The target is a bacterial DUF7508 domain-containing protein, or possibly one domain of it: MPIRKPWISFDPSQLRRLPAALGVYELGDEEGNVIYIGCAGGRDAFGLRGRIAHHFDPAQESNPVIRERARLYRYEVNSSYMTRWSELLTLYREEHGRLPEGNEAAPGELPPLGRFHWTRQG

The starting binder is a nanobody, numbered sequentially along its chain: QVQLQESGGGLVQAGGSLRLSCAASAALSDSDDVGWYRQAPGKERAAAAAAISGGPNIAADSVKGRFTISRDNAKNTVYLQMNSLKPEDTAVYYCAALRIGTLVRFYWGQGTQVTVSS

The site on the target combines helical residues (Leu15, Arg16, Arg49, Gly50 and Ala53) with loop residues (Pro12, Ala20, Gly42 through Phe46, Asp57, Ala59 and Gln60). At the outset, the binder's Asp33, Ala50, Ile52, Ala96, Leu98 and Phe106 surround target Phe46. Salt bridges join binder Asp33, Glu44 and Arg105 to target Arg49, Arg43 and Asp57, respectively.

All structures and binding effects here come from computation, not measurement, and may be mistaken. Each step edits the binder and is compared with the incumbent, the best design so far.

Step 1 combines p.Gly101Met and p.Thr102Leu in CDR3. Both original residues graze target Pro12, and Gly101 also brushes target Arg16. Predicted binding is essentially unchanged, so the incumbent stays. The larger hydrophobic side chains make the same faint contacts, which suggests that they find little surface to bury.

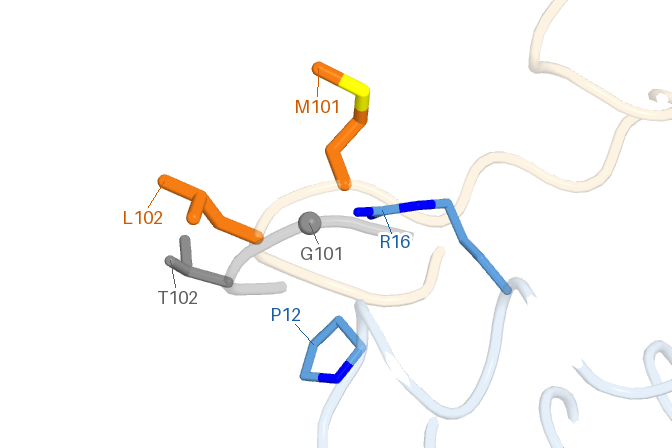
Edits p.Gly101Met and p.Thr102Leu near target Pro12 and Arg16, with old side chains gray, new ones orange and target residues blue. In every panel, a dashed line is a polar contact in that particular model; some don't hold up in repeat predictions, and the text doesn't count them.

Step 2 pairs p.Gly101Gln with p.Val104Ala, whose original valine rests against target Ala53. The variant is predicted to bind more tightly and becomes the incumbent. Gln101 only grazes target Pro12, while Ala104 lightly touches target Pro12, Leu15, Ala53 and Asp57. Binder Phe106 gains a backbone hydrogen bond to target Gln60, although binder Ile52 and Ile100 lose some packing. CDR3 may be settling differently, but neither edit can be credited alone.

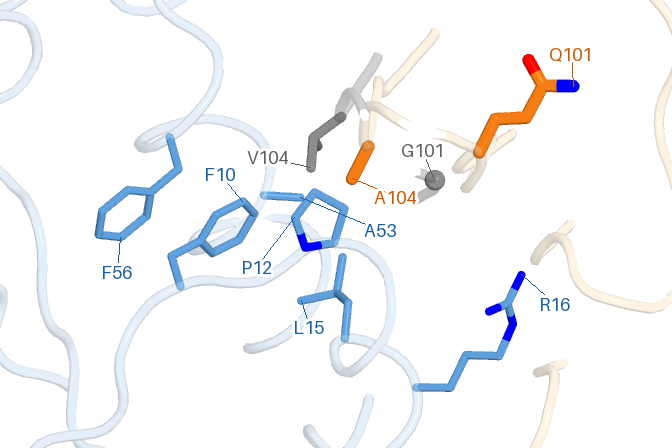
Edits p.Val104Ala and p.Gly101Gln amid target Pro12, Leu15, Arg16 and Ala53.

Step 3 makes p.Ser31Thr in CDR1 and p.Ile58Thr in CDR2. Ser31 forms a backbone hydrogen bond to target Arg16, and Ile58 skims target Ala20. The pair scores below the incumbent. Thr31 keeps its bond and adds hydrogen bonding and packing with that arginine, while Thr58 has no lasting target contact. These contacts do not readily explain the decline.

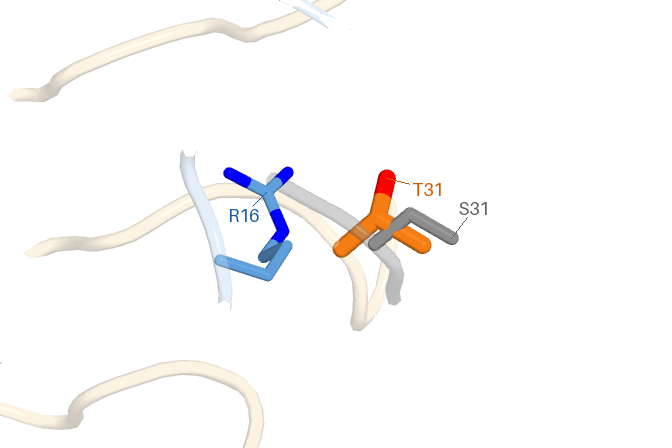
Edit p.Ser31Thr beside target Arg16.

Step 4 introduces p.Ala96Asp and p.Phe106Leu in CDR3. Ala96 lies against target Phe46, and the backbone of Phe106 bonds to target Gln60. Predicted binding is far weaker, and the variant cannot be placed reliably on the target. Burying a carboxylate beside an aromatic ring is a plausible cost, though the leucine may also contribute.

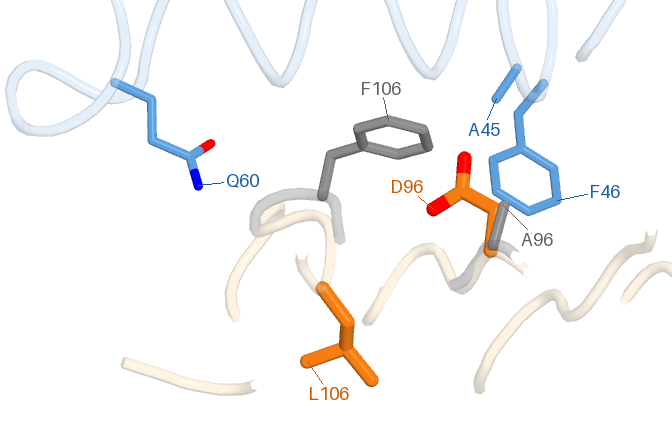
Edits p.Phe106Leu and p.Ala96Asp, laid onto the incumbent's pose, with target Ala45, Phe46 and Gln60.

Step 5 tests p.Ile100Leu with p.Thr102Ser. Ile100 sits against target Leu15 and Arg16, bonding to the latter through its backbone, while Thr102 remains at the edge of target Pro12. The variant is predicted to bind more weakly. Leu100 keeps the packing and reaches target Arg49 but loses the hydrogen bond; Ser102 stays peripheral. The altered branching at 100 may shift the backbone.

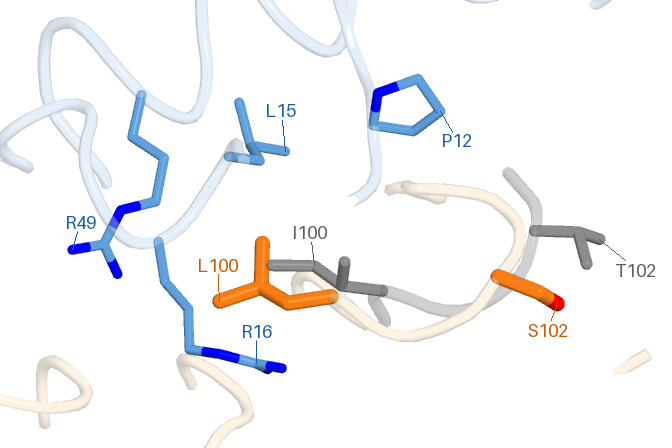
Edits p.Ile100Leu and p.Thr102Ser near target Pro12, Leu15, Arg16 and Arg49.

Step 6 joins p.Asp32Thr in CDR1 to p.Leu98Tyr in CDR3. Asp32 brushes target Arg16, whereas Leu98 nestles against target Phe46 and Arg49. The result scores far below the incumbent, with no dependable binding geometry. A rigid ring may not fit the leucine's space, and removing a negative charge near an arginine could add to the cost.

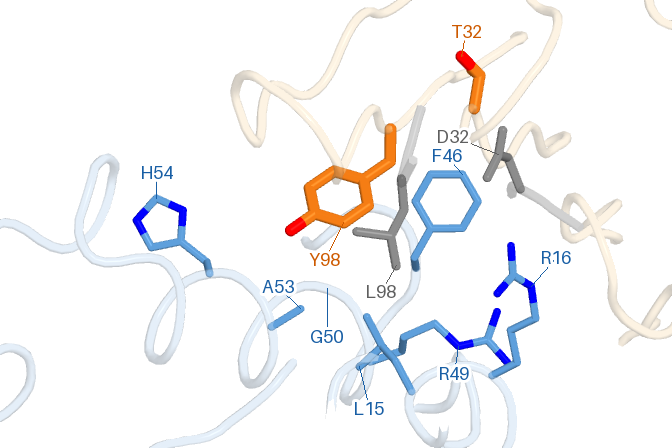
Edits p.Leu98Tyr and p.Asp32Thr, with target Arg16, Phe46, Arg49 and Ala53 among the residues shown.

Step 7 is the single edit p.Phe106Met. In the incumbent, this phenylalanine's steady contact is its backbone bond to target Gln60. The edit is predicted to stabilize the complex greatly and is carried forward. Met106 preserves the bond and also fits against target Ala45, Phe46 and Gly50. A flexible, unbranched hydrophobic chain can probably follow this surface more closely than a flat ring can.

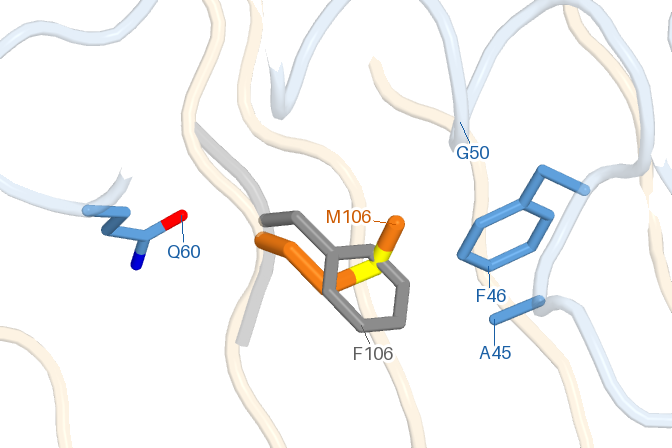
Edit p.Phe106Met with target Ala45, Phe46, Gly50 and Gln60.

Step 8 couples p.Gly35Ile in CDR1 with p.Met106Leu. Gly35 just reaches target Phe46, and Met106 holds the contacts described above. Predicted binding is much weaker, and no trustworthy pose emerges. Isoleucine may crowd the target's ring, or branched leucine may fit poorly where methionine lies. As in step 4, the effect of Leu106 cannot be separated from that of its partner.

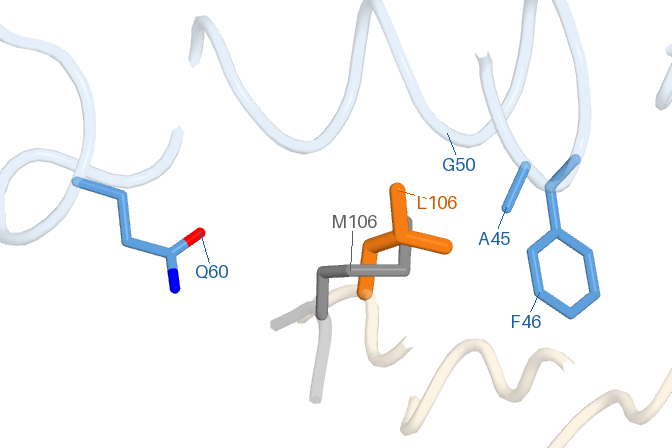
Edit p.Met106Leu with target Ala45, Phe46, Gly50 and Gln60.

Step 9 makes p.Ile100Val and p.Arg105Tyr. Ile100 contacts target Leu15 and Arg16, while Arg105 forms a salt bridge with target Asp57 and leans on target Gln60. The variant scores well below the incumbent. Val100 touches target Pro12 and Leu15 but leaves Arg16, and Tyr105 makes no steady contact. Loss of the charge pair is a likely cause, perhaps compounded by the shorter side chain at 100.

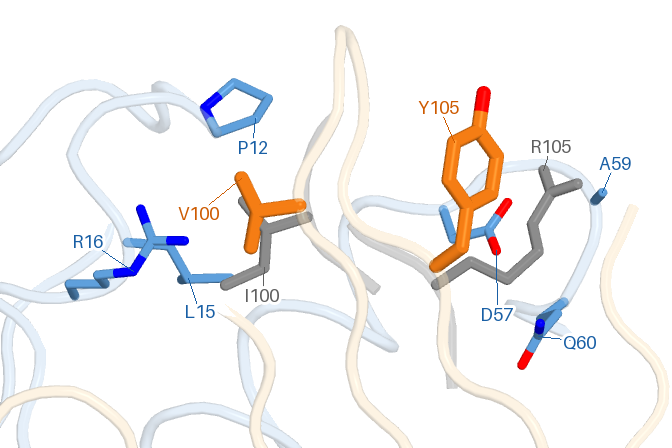
Edits p.Ile100Val and p.Arg105Tyr with target Pro12, Leu15, Arg16, Asp57 and Gln60.

Step 10 combines p.Ala50Leu in CDR2 with p.Thr102Val. The original residues lightly touch target Phe46 and Pro12, respectively. Together the edits are predicted to destabilize the complex severely. Neither replacement gains packing. Binder Ile100 recovers its backbone bond to target Arg16, but hydrogen bonds from binder Arg45 to target Arg43 and from binder Met106 to target Gln60 disappear. The added bulk at 50 may nudge the binder out of position.

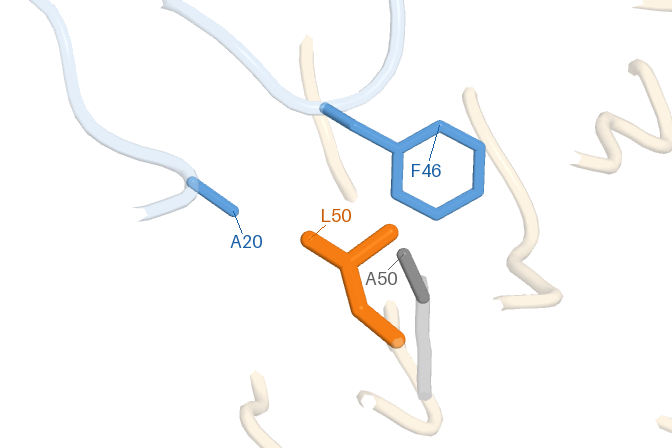
Edit p.Ala50Leu near target Ala20 and Phe46.

Step 11 brings together p.Leu98Asp and p.Ala104Tyr. Leu98 lies against target Phe46 and Arg49, and Ala104 skims target Pro12, Leu15, Ala53 and Asp57. The variant is predicted to bind far more weakly, and its placement is uncertain. Despite the nearby arginine, aspartate probably cannot replace leucine's hydrophobic packing, and tyrosine may be too large for the space at 104.

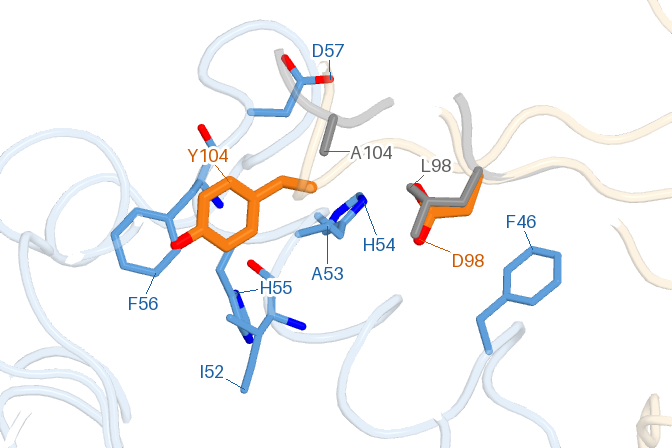
Edits p.Ala104Tyr and p.Leu98Asp, laid onto the incumbent's pose, with target Phe46, Ala53 and Asp57 among the residues shown.

Step 12 makes p.Thr102Ala alone, trimming a side chain that only grazes target Pro12. The variant scores about level with the incumbent, which is retained. Alanine keeps the same marginal contact, so the threonine's hydroxyl and methyl groups appear to contribute little.

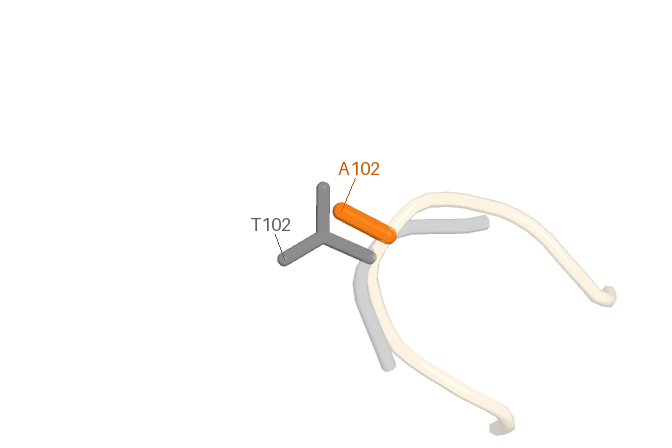
Edit p.Thr102Ala, with no target residue close enough to be drawn.

Step 13 pairs p.Gly35Trp with p.Ile52Leu. Gly35 borders target Phe46, and Ile52, in CDR2, rests on target Ala20 and Phe46. Predicted binding is far weaker, with no reliable pose. Tryptophan probably takes up room that the target's ring needs, although the reshaped side chain at 52 could matter too.

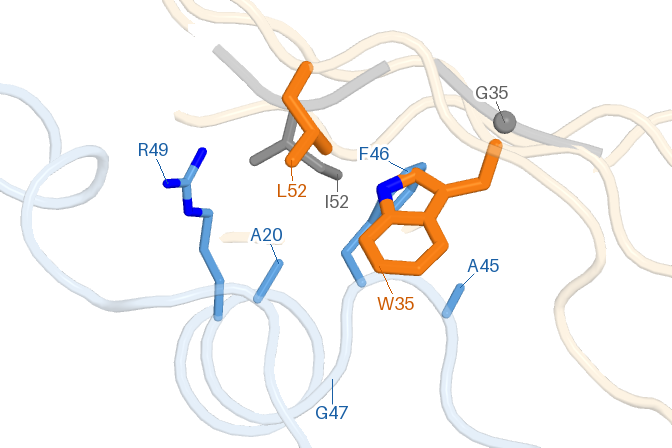
Edits p.Ile52Leu and p.Gly35Trp, laid onto the incumbent's pose, near target Ala20, Ala45, Phe46 and Arg49.

Step 14 tests p.Ser53Thr in CDR2 with p.Arg105Tyr. Ser53 touches and hydrogen-bonds to target Arg16, and its backbone bonds to target Arg49; Arg105 pairs with target Asp57. The variant falls far below the incumbent in predicted binding. Thr53 loses the hydrogen bond to the target's Arg16 but keeps the other contacts. Tyr105 lies against the aspartate without offering a positive charge. Both Tyr105 variants thus fare poorly, which points to the salt bridge without isolating it.

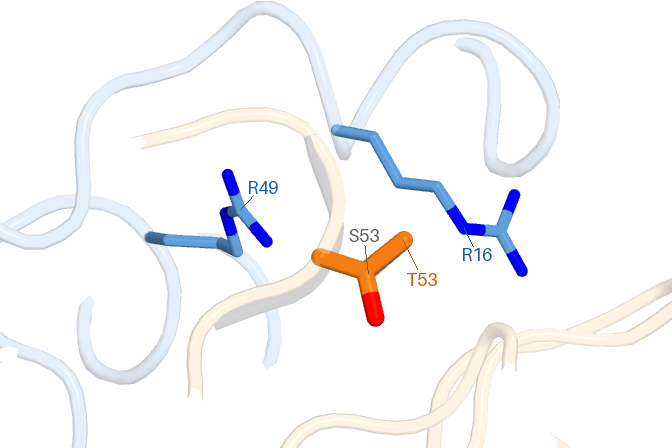
Edit p.Ser53Thr with target Arg16 and Arg49.

Step 15 introduces p.Gly35Ala and p.Thr102Pro, at positions that faintly touch target Phe46 and Pro12, respectively. The pair is predicted to destabilize the complex markedly. Ala35 now presses on target Phe46, and Pro102 has no steady contact. Binder Tyr37 shifts its hydrogen bond from the backbone of target Phe46 to that of Ala45, binder Arg45 loses its bond to target Arg43, and binder Asp33 loses packing with target Arg49. Even a methyl group at 35 may displace the target loop, though proline could also distort CDR3.

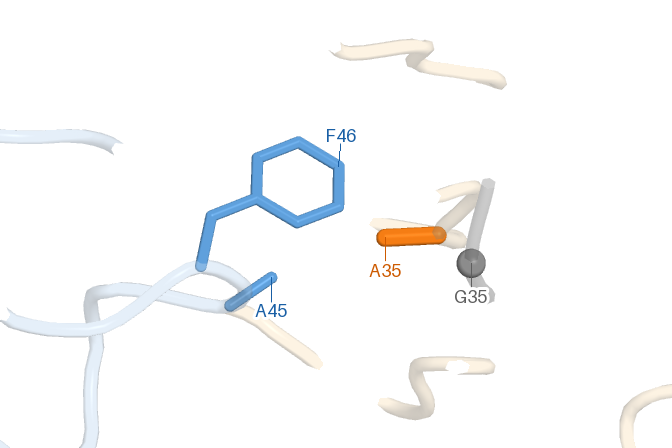
Edit p.Gly35Ala beside target Ala45 and Phe46.

Step 16 makes p.Ala96Val and p.Leu103Ile in CDR3. Ala96 contacts target Phe46, while Leu103 skims target Pro12. Predicted binding is stronger, and both edits enter the incumbent. Val96 reaches target Ala45 as well as Phe46, whereas Ile103 remains peripheral. Valine filling a small hydrophobic gap is the likelier explanation, although it is not tested alone.

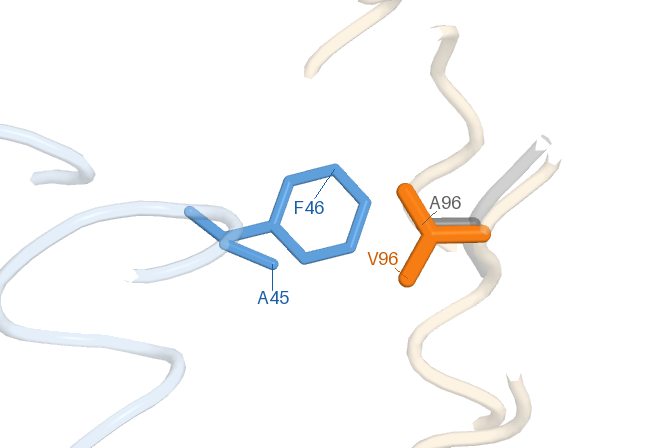
Edit p.Ala96Val beside target Ala45 and Phe46.

Step 17 is p.Leu98Met, replacing a leucine that now sits against target Phe46, Arg49 and Ala53. The variant scores below the incumbent. Met98 keeps those contacts and extends to target Leu15 and Gly50, but binder Ser53 loses its hydrogen bond to target Arg16. The longer chain may disturb its surroundings, so broader contact need not mean a better fit.

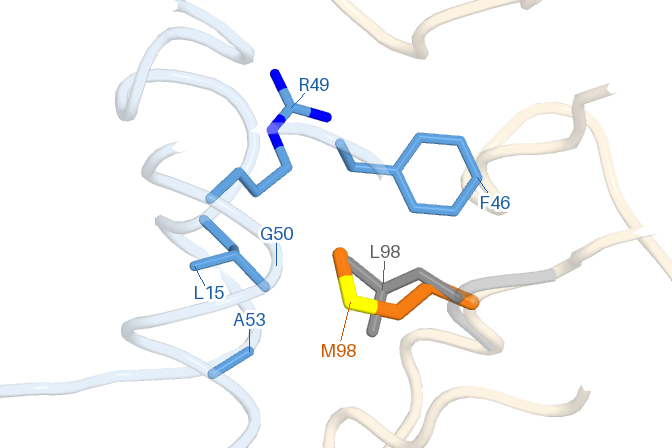
Edit p.Leu98Met with target Leu15, Phe46, Arg49, Gly50 and Ala53.

The best design overall comes from step 16 and carries p.Ala96Val, p.Gly101Gln, p.Leu103Ile, p.Val104Ala and p.Phe106Met. It is predicted to bind far more tightly than the starting nanobody, with a confidently modelled interface.

Its sequence is: QVQLQESGGGLVQAGGSLRLSCAASAALSDSDDVGWYRQAPGKERAAAAAAISGGPNIAADSVKGRFTISRDNAKNTVYLQMNSLKPEDTAVYYCVALRIQTIARMYWGQGTQVTVSS

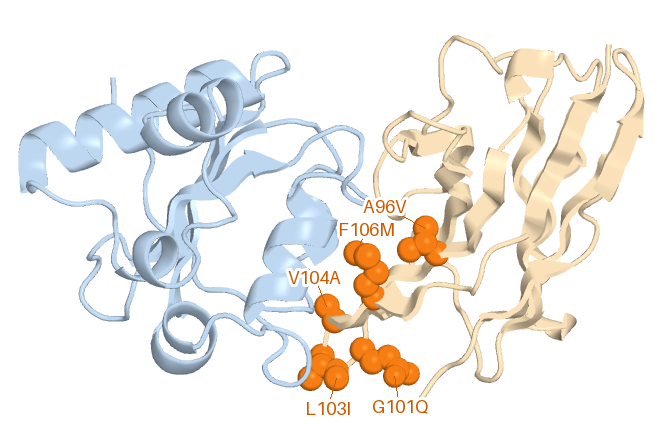
The final complex, with the target pale blue, the binder pale orange and side chains that differ from the start as orange spheres.

For this target, the predictions favor a closely fitted hydrophobic cradle around its Ala45 and Phe46. The binder supplies flexible methionine at 106, the edit with the clearest individual benefit, together with compact valine at 96, leucine at 98 and isoleucine at 52. Framework Tyr37 and Trp108 cover target Ala45, and binder Ile100 meets target Leu15 nearby.

Around this core, the predictions favor complementary charges: binder Asp33 and Glu44 opposite target Arg49 and Arg43, and binder Arg105 opposite target Asp57. Binder Ser53 hydrogen-bonds to target Arg16, while binder Tyr37 and Arg45 secure the backbone of the target loop. Binder positions 101 through 103 make little contact and offer little evident gain.

The predictions disfavor methionine at 98. On the less certain evidence of paired edits, they also argue against enlarging the binder's Gly35, Ala50 or Ala104, placing aspartate at 96 or 98, putting tyrosine at 98 or leucine at 106, shortening or reshaping Ile100, and removing the positive charge at 105.